Biochemist: The target is a bacterial DUF2442 domain-containing protein, possibly just one domain of it, and the binder is a nanobody.

Target sequence: MSISANKPLAKNVKFDTDMMWLELVDGRKLGVPLAYFPRLLNAQLEQCQHYEISGGGSGLHWDELDEDISVEYLLMGIGDRARSYSSSENLAA

Starting nanobody: QVQLVESGGGLAKPGGSLRLSCVATGTIGIIYFMGWYRQAPGKDRELVAEISRSGITEYADSVKGRFTISRDDAKNAVYLQMSDLKSEDTAVYYCNIEVAITSGPPILIRPYWGQGTRVTVSS

In silico complex, binder last:
């Protein structure tokens, strides 16, 4: 049962091979290639594991790597991949 | 369309062993995580053990060194070898799998749960 009804909120992040796996408070799990985030891809595993969950679960940040990620944008598939050009693509269209 | 068939539960004495098995059948996508959870009466369901597609395992502190999880992707099966059983291990054990529902990244996975198999450790 989701505690926060409207926003996707992360409660845990795991790294498995070249994937980042987010566990959300509502029970869903989201896998994202580290290649989407070059600072994470090129970091040591220990550095990737030193993340902080911010905004009550809405964000992730890595102070050492100067990286910030919105959980909502990951779920919508909008990260930096929103700039990969599909002509006519509006992010949700 | 996905069915989980659990087996191997039952009665054990303290110090004894049991092996739980769970086989997934039906139209199954890629299974990224497989695991076992347990729930004792009046308590919340808790993780016992989980194993990723790459073989990375995670265990609850209370079972480390006593329980071993393994998976067989050819059979879509997950196993829990339980040794040195204690009365506190008494619970209903649930098989869990996490299956991809998207064809590419970002990958969203969905859980499926078994009906549960009872393990009773009587002192």
């Amino acid at each position: 049962m989701s505690i926060s009804a409207n926003k996707p909120l992360a409660k845990n992040v795991k790294f498995d091979t070249d994937m980042m796996w987010l566990e959300l408070v509502d029970g869903r799990k989201l896998g994202v290639p580290l290649a989407y985030f070059p600072r994470l891809l090129n970091a040591q595993l220990e550095q990737c594991q030193h993340y902080e969950i911010s905004g009550g679960g809405s964000g992730l940040h890595w102070d050492e790597l100067d990286e910030d990620i919105s959980v909502e944008y990951l779920l919508m598939g909008i990260g930096d991949r929103a700039r990969s050009y599909s002509s006519s693509e509006n992010l949700a269209a | 369309q996905v069915q989980l068939v659990e087996s191997g539960g039952g009665l054990a004495k303290p110090g004894g062993s049991l092996r739980l098995s769970c086989v997934a059948t039906g139209t199954i996508g890629i299974i990224y995580f497989m695991g076992w959870y347990r729930q004792a009466p009046g308590k919340d369901r808790e993780l016992v053990a989980e194993i990723s597609r790459s073989g990375i395992t995670e265990y609850a502190d209370s079972v480390k060194g006593r329980f071993t999880i393994s998976r067989d992707d050819a059979k879509n099966a997950v196993y829990l070898q339980m040794s040195d059983l204690k009365s506190e291990d008494t619970a209903v054990y649930y098989c869990n799998i996490e299956v991809a529902i998207t064809s590419g990244p970002p990958i969203l996975i969905r859980p499926y749960w078994g009906q549960g198999t009872r393990v009773t450790v009587s002192s």

What is the site like?

Structural biologist: The target's strands present K14, D16, W21 and K29, with helices alongside. The nanobody's CDR1 touches W21, CDR2 meets the charged residues, and CDR3 pairs with the backbone of K29 and G31. Numbering is sequential along each chain. All structures and outcomes here are model predictions, untested by experiment. Each design is compared with the reference, the best so far.

Biochemist: What does S54→Y in CDR2 do?

Structural biologist: Computed binding goes down sharply. The serine hydrogen-bonds to the target's D16, whereas the tyrosine design cannot be placed with confidence. The ring may be too bulky here.

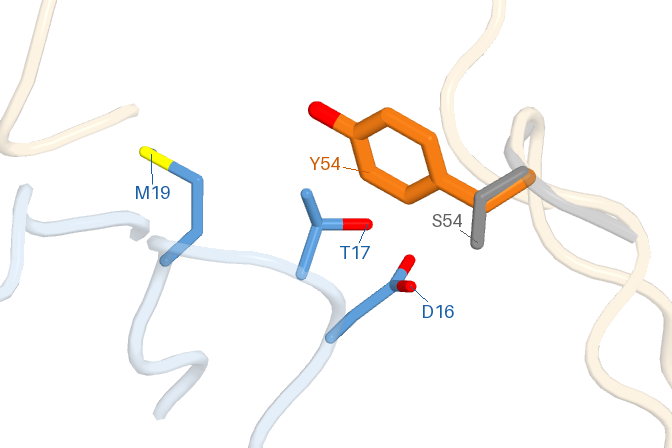
S54→Y on the earlier pose near target D16, T17 and M19, with the old side chain gray, the new one orange and target residues blue. Here and below, any dashes link polar atoms that lie close in one sampled model; some don't hold up in repeat predictions, and the text doesn't count them.

Biochemist: And R110→E in CDR3?

Structural biologist: Computed binding holds level. Neither side chain keeps a steady contact with the target, which probably explains why reversing the charge matters so little.

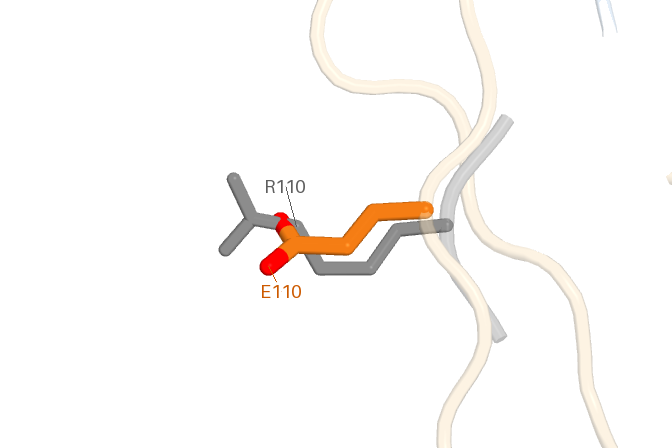
R110→E, with no target residue close enough to draw.

Biochemist: What about E58→D in CDR2?

Structural biologist: There is little change in computed binding. The shorter acid loses glutamate's salt bridge to the target's K14, so that bridge appears dispensable.

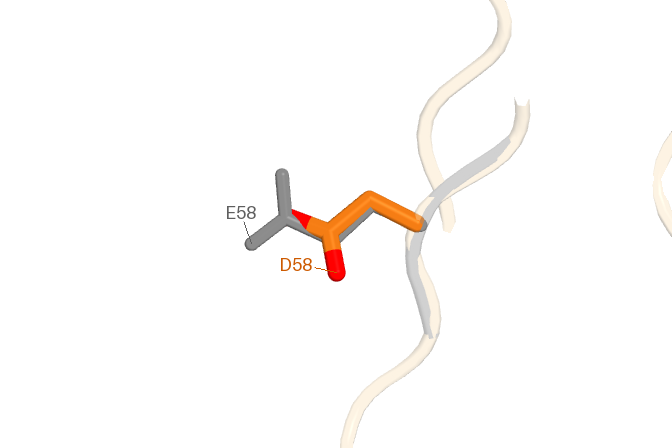
E58→D, with no target residue within drawing range.

Biochemist: How does S54→N fare?

Structural biologist: Computed binding stays about the same. Asparagine keeps the hydrogen bond to the target's D16, rests against that residue and also bonds to D18. A compact polar side chain seems to suffice.

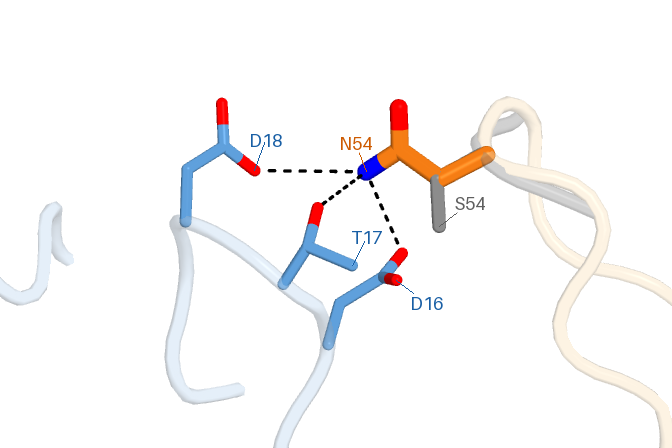
S54→N beside target D16, T17 and D18.

Biochemist: And P106→Q with L108→F in CDR3?

Structural biologist: Computed binding goes far down. In the reference, the proline sits against the target's L30 and G77, and the leucine grazes R28, K29 and L75. The variant has no reliable pose. Lost loop rigidity or crowding by the ring could be responsible, but the mutations cannot be separated.

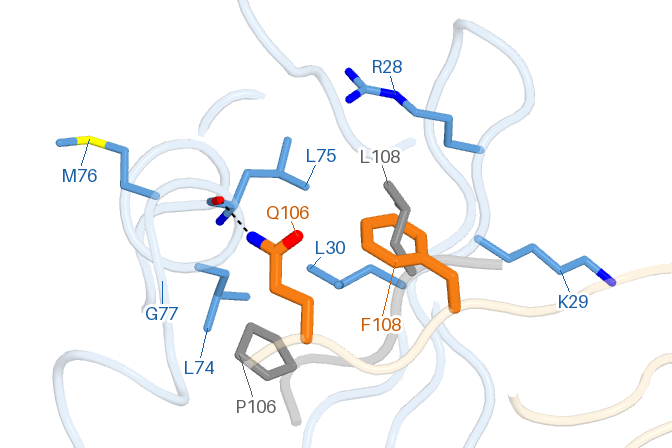
P106→Q and L108→F near target R28, K29, L30, L74, L75 and G77.

Biochemist: What happens with I107→L, also in CDR3?

Structural biologist: Down goes computed binding. Both residues touch the target's W21 and form a backbone hydrogen bond with G31, and leucine also leans on G31. The contacts don't explain the loss, though isoleucine's beta branch may favor the extended shape needed for backbone pairing.

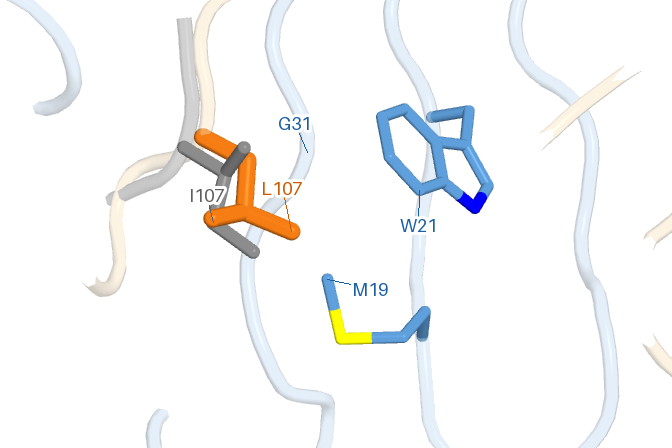
I107→L with target M19, W21 and G31.

Biochemist: What about S52→Y in CDR2 with P105→F in CDR3?

Structural biologist: Computed binding hardly moves. The pose shifts, and tyrosine trades serine's hydrogen bond to the target's D16 for packing against K14 and D16. Phenylalanine keeps proline's contact with target P33 and reaches Y36, but loses the backbone hydrogen bond to R81. Gains and losses may cancel.

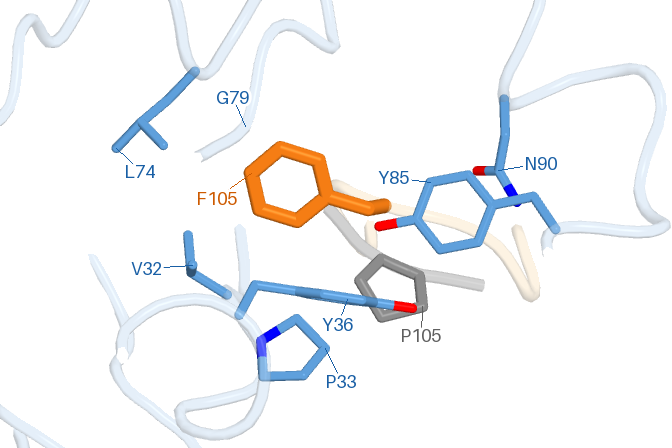
P105→F among target residues including P33, Y36, L74 and Y85.

Biochemist: And I56→V in CDR2?

Structural biologist: Computed binding goes up, making this the new reference. Isoleucine lies against the target's D16, while valine only brushes it. The pose shifts, and the nanobody's F33 gains contact with target K14. Perhaps the smaller side chain lets the surfaces settle differently.

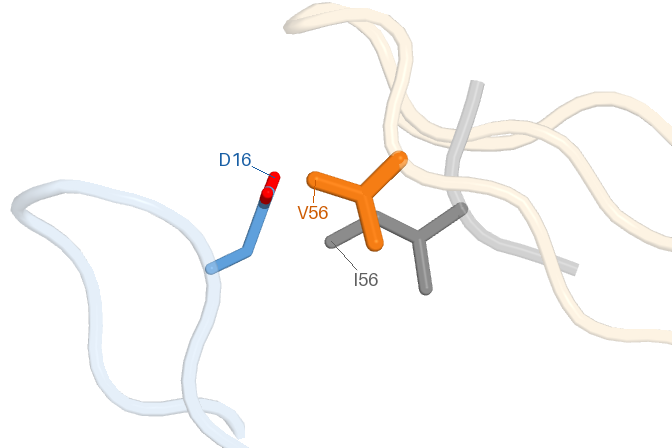
I56→V next to target D16.

Biochemist: With V56 in place, what does S52→P do?

Structural biologist: It sends computed binding down. Proline cannot donate serine's hydrogen bond to the target's D16 and scarcely reaches it. Elsewhere, the nanobody's E58 gains a salt bridge to K14 and L108 meets R28, but contacts from F33 to K14, S54 to T17 and I107 to G31 disappear. Since the tyrosine design tolerates losing the D16 bond, proline may also distort the loop.

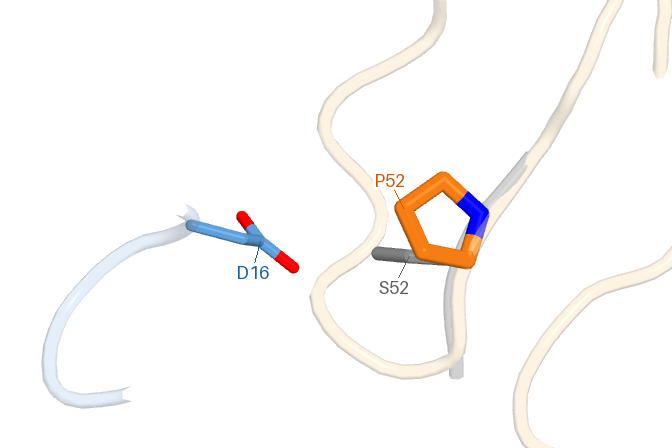
S52→P beside target D16.

Biochemist: How about F33→Y in CDR1?

Structural biologist: Computed binding goes down steeply. The ring still touches the target's K14 and W21, and adds a hydrogen bond to W21. In CDR3, P105 gains a backbone bond to target R81 but leaves Y36, and P106 leaves L30. Accommodating the hydroxyl may disturb the fit, though these contacts hardly explain so large a drop.

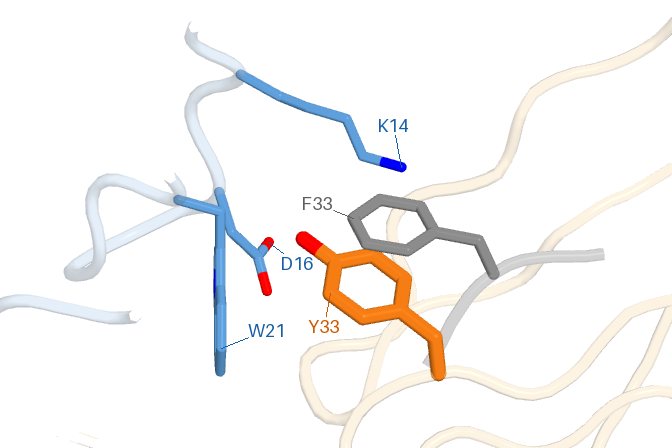
F33→Y with target K14, D16 and W21.

Biochemist: And S103→R with I109→T in CDR3?

Structural biologist: Together they take computed binding up and become the reference. Position 103 has no steady contact before or after. Threonine keeps isoleucine's contact with the target's W21 and its backbone pairing with K29, but swaps packing against K29 for another hydrogen bond to that backbone.

The pose shifts too. The nanobody's F33 moves from K14 to K29, E50 gains a salt bridge to K29 as E98 loses one, V56 settles against D16, and S54 loses its bond to T17. Threonine's hydroxyl is a plausible contributor, but neither mutation is isolated.

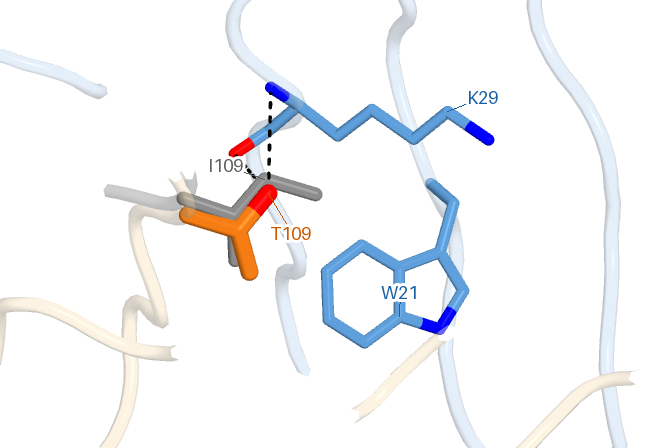
I109→T beside target W21 and K29.

Biochemist: What does L108→V do in that background?

Structural biologist: Computed binding goes down. Leucine now spans the target's R28, L30 and L75, while valine reaches only R28. The neighboring T109 also loses its added bond to the K29 backbone. Valine is probably too short for this largely hydrophobic patch.

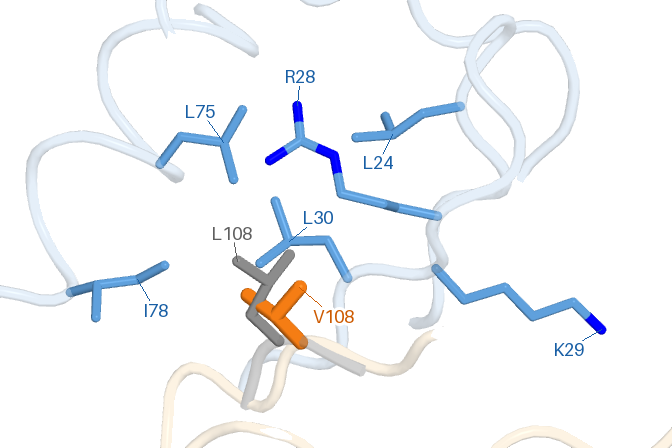
L108→V near target L24, R28, K29, L30, L75 and I78.

Biochemist: And V56→I together with V99→I in CDR3?

Structural biologist: Computed binding is essentially unchanged. Either residue at 56 contacts the target's D16, and neither at 99 makes a steady contact. Valine's earlier advantage may depend on its surroundings, or the second mutation may mask it.

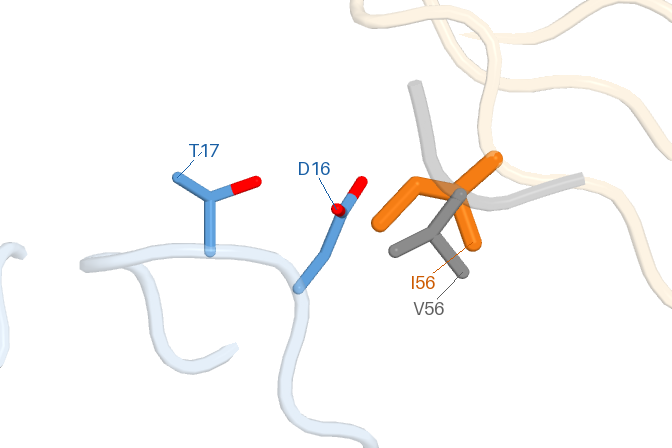
V56→I near target D16 and T17.

Biochemist: What about E98→A in CDR3?

Structural biologist: With alanine, computed binding goes up, and this design becomes the reference. The glutamate rests against the target's K29 but no longer forms a salt bridge. Alanine has no steady contact, while the nanobody's P111 gains one with target R28. Removing an unpaired charge may lower the cost of shedding water and let the loop approach.

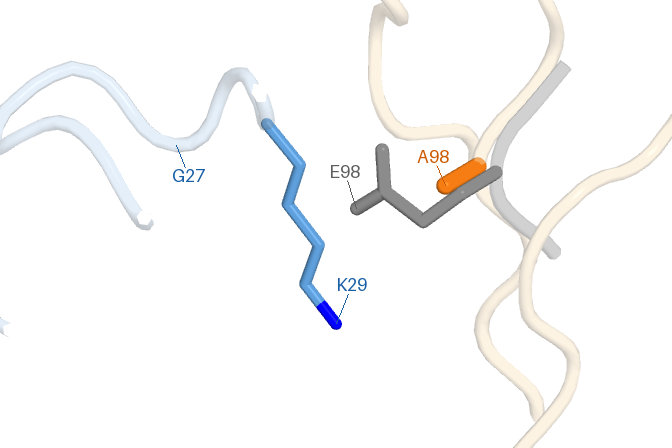
E98→A near target G27 and K29.

Biochemist: How do Y32→E in CDR1 and I101→T in CDR3 fare?

Structural biologist: They leave computed binding about where it is. Glutamate touches the target's W21, as tyrosine does, while threonine gives up isoleucine's contact with Y85. That contact appears to contribute little.

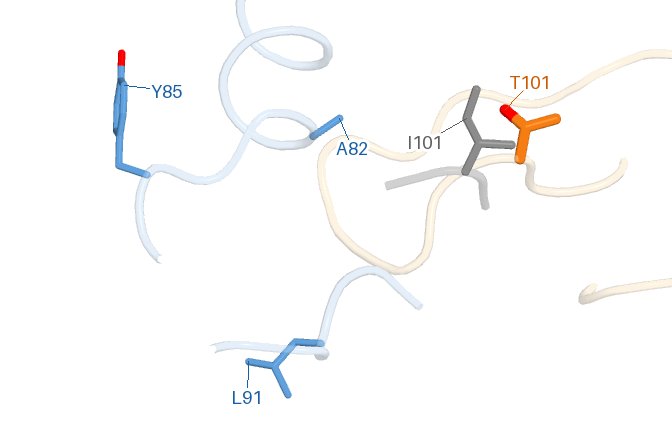
I101→T near target A82, Y85 and L91.

Biochemist: And Y32→E alone?

Structural biologist: Again, computed binding is steady. Contact with the target's W21 persists, although the nanobody's I101 loses touch with Y85. Position 32 seems not to need an aromatic ring.

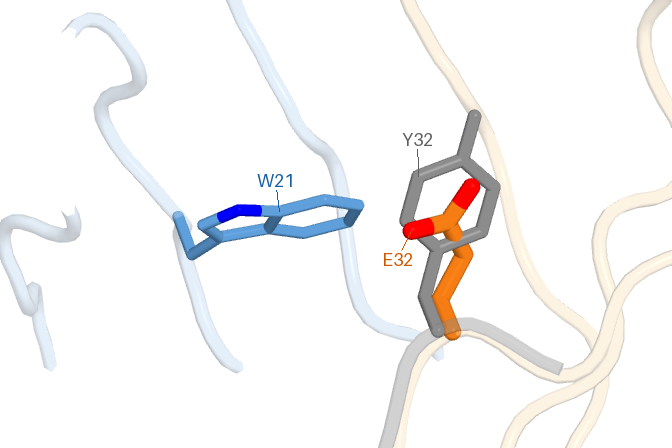
Y32→E beside target W21.

Biochemist: Which design is best overall?

Structural biologist: The one carrying I56→V, E98→A, S103→R and I109→T. Its computed binding is far above the starting nanobody's, and its interface is predicted with confidence.

Final nanobody: QVQLVESGGGLAKPGGSLRLSCVATGTIGIIYFMGWYRQAPGKDRELVAEISRSGVTEYADSVKGRFTISRDDAKNAVYLQMSDLKSEDTAVYYCNIAVAITRGPPILTRPYWGQGTRVTVSS

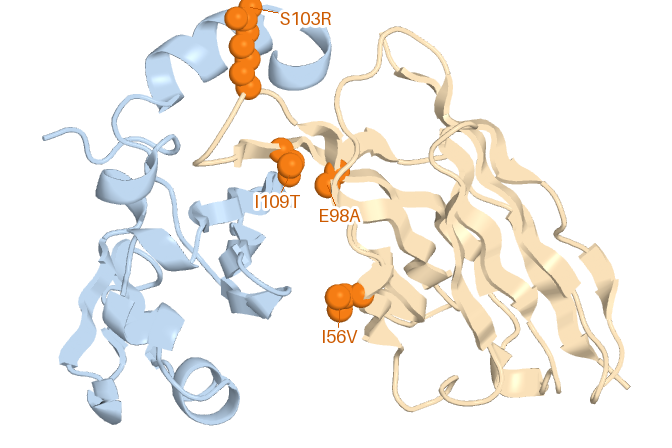
The final complex, with the target pale blue, the nanobody pale orange and side chains that differ from the start as orange spheres.

Biochemist: So what does this target want from a binder?

Structural biologist: The predictions favor a CDR3 that pairs with the target's backbone at K29 and G31, using beta-branched I107 and T109, which also touch W21. Between them, leucine at 108 reaches the target's L30, L75 and I78, while the nanobody's P106 meets Y36 and I78. In CDR1, they favor phenylalanine at 33, against target W21 and K29.

In CDR2, small polar residues at 52 and 54 suit the target's D16, valine works at 56, and E50 pairs with target K29. Alanine is preferred over an unpaired acid at 98. Nanobody positions 32, 58, 101 and 110 tolerate the changes tried.

The predictions argue against tyrosine at 33 or 54, proline at 52, leucine at 107, valine at 108, and P106→Q combined with L108→F. An added hydrogen bond does not by itself guarantee stronger computed binding, so the fit of the surrounding loops seems to matter as well.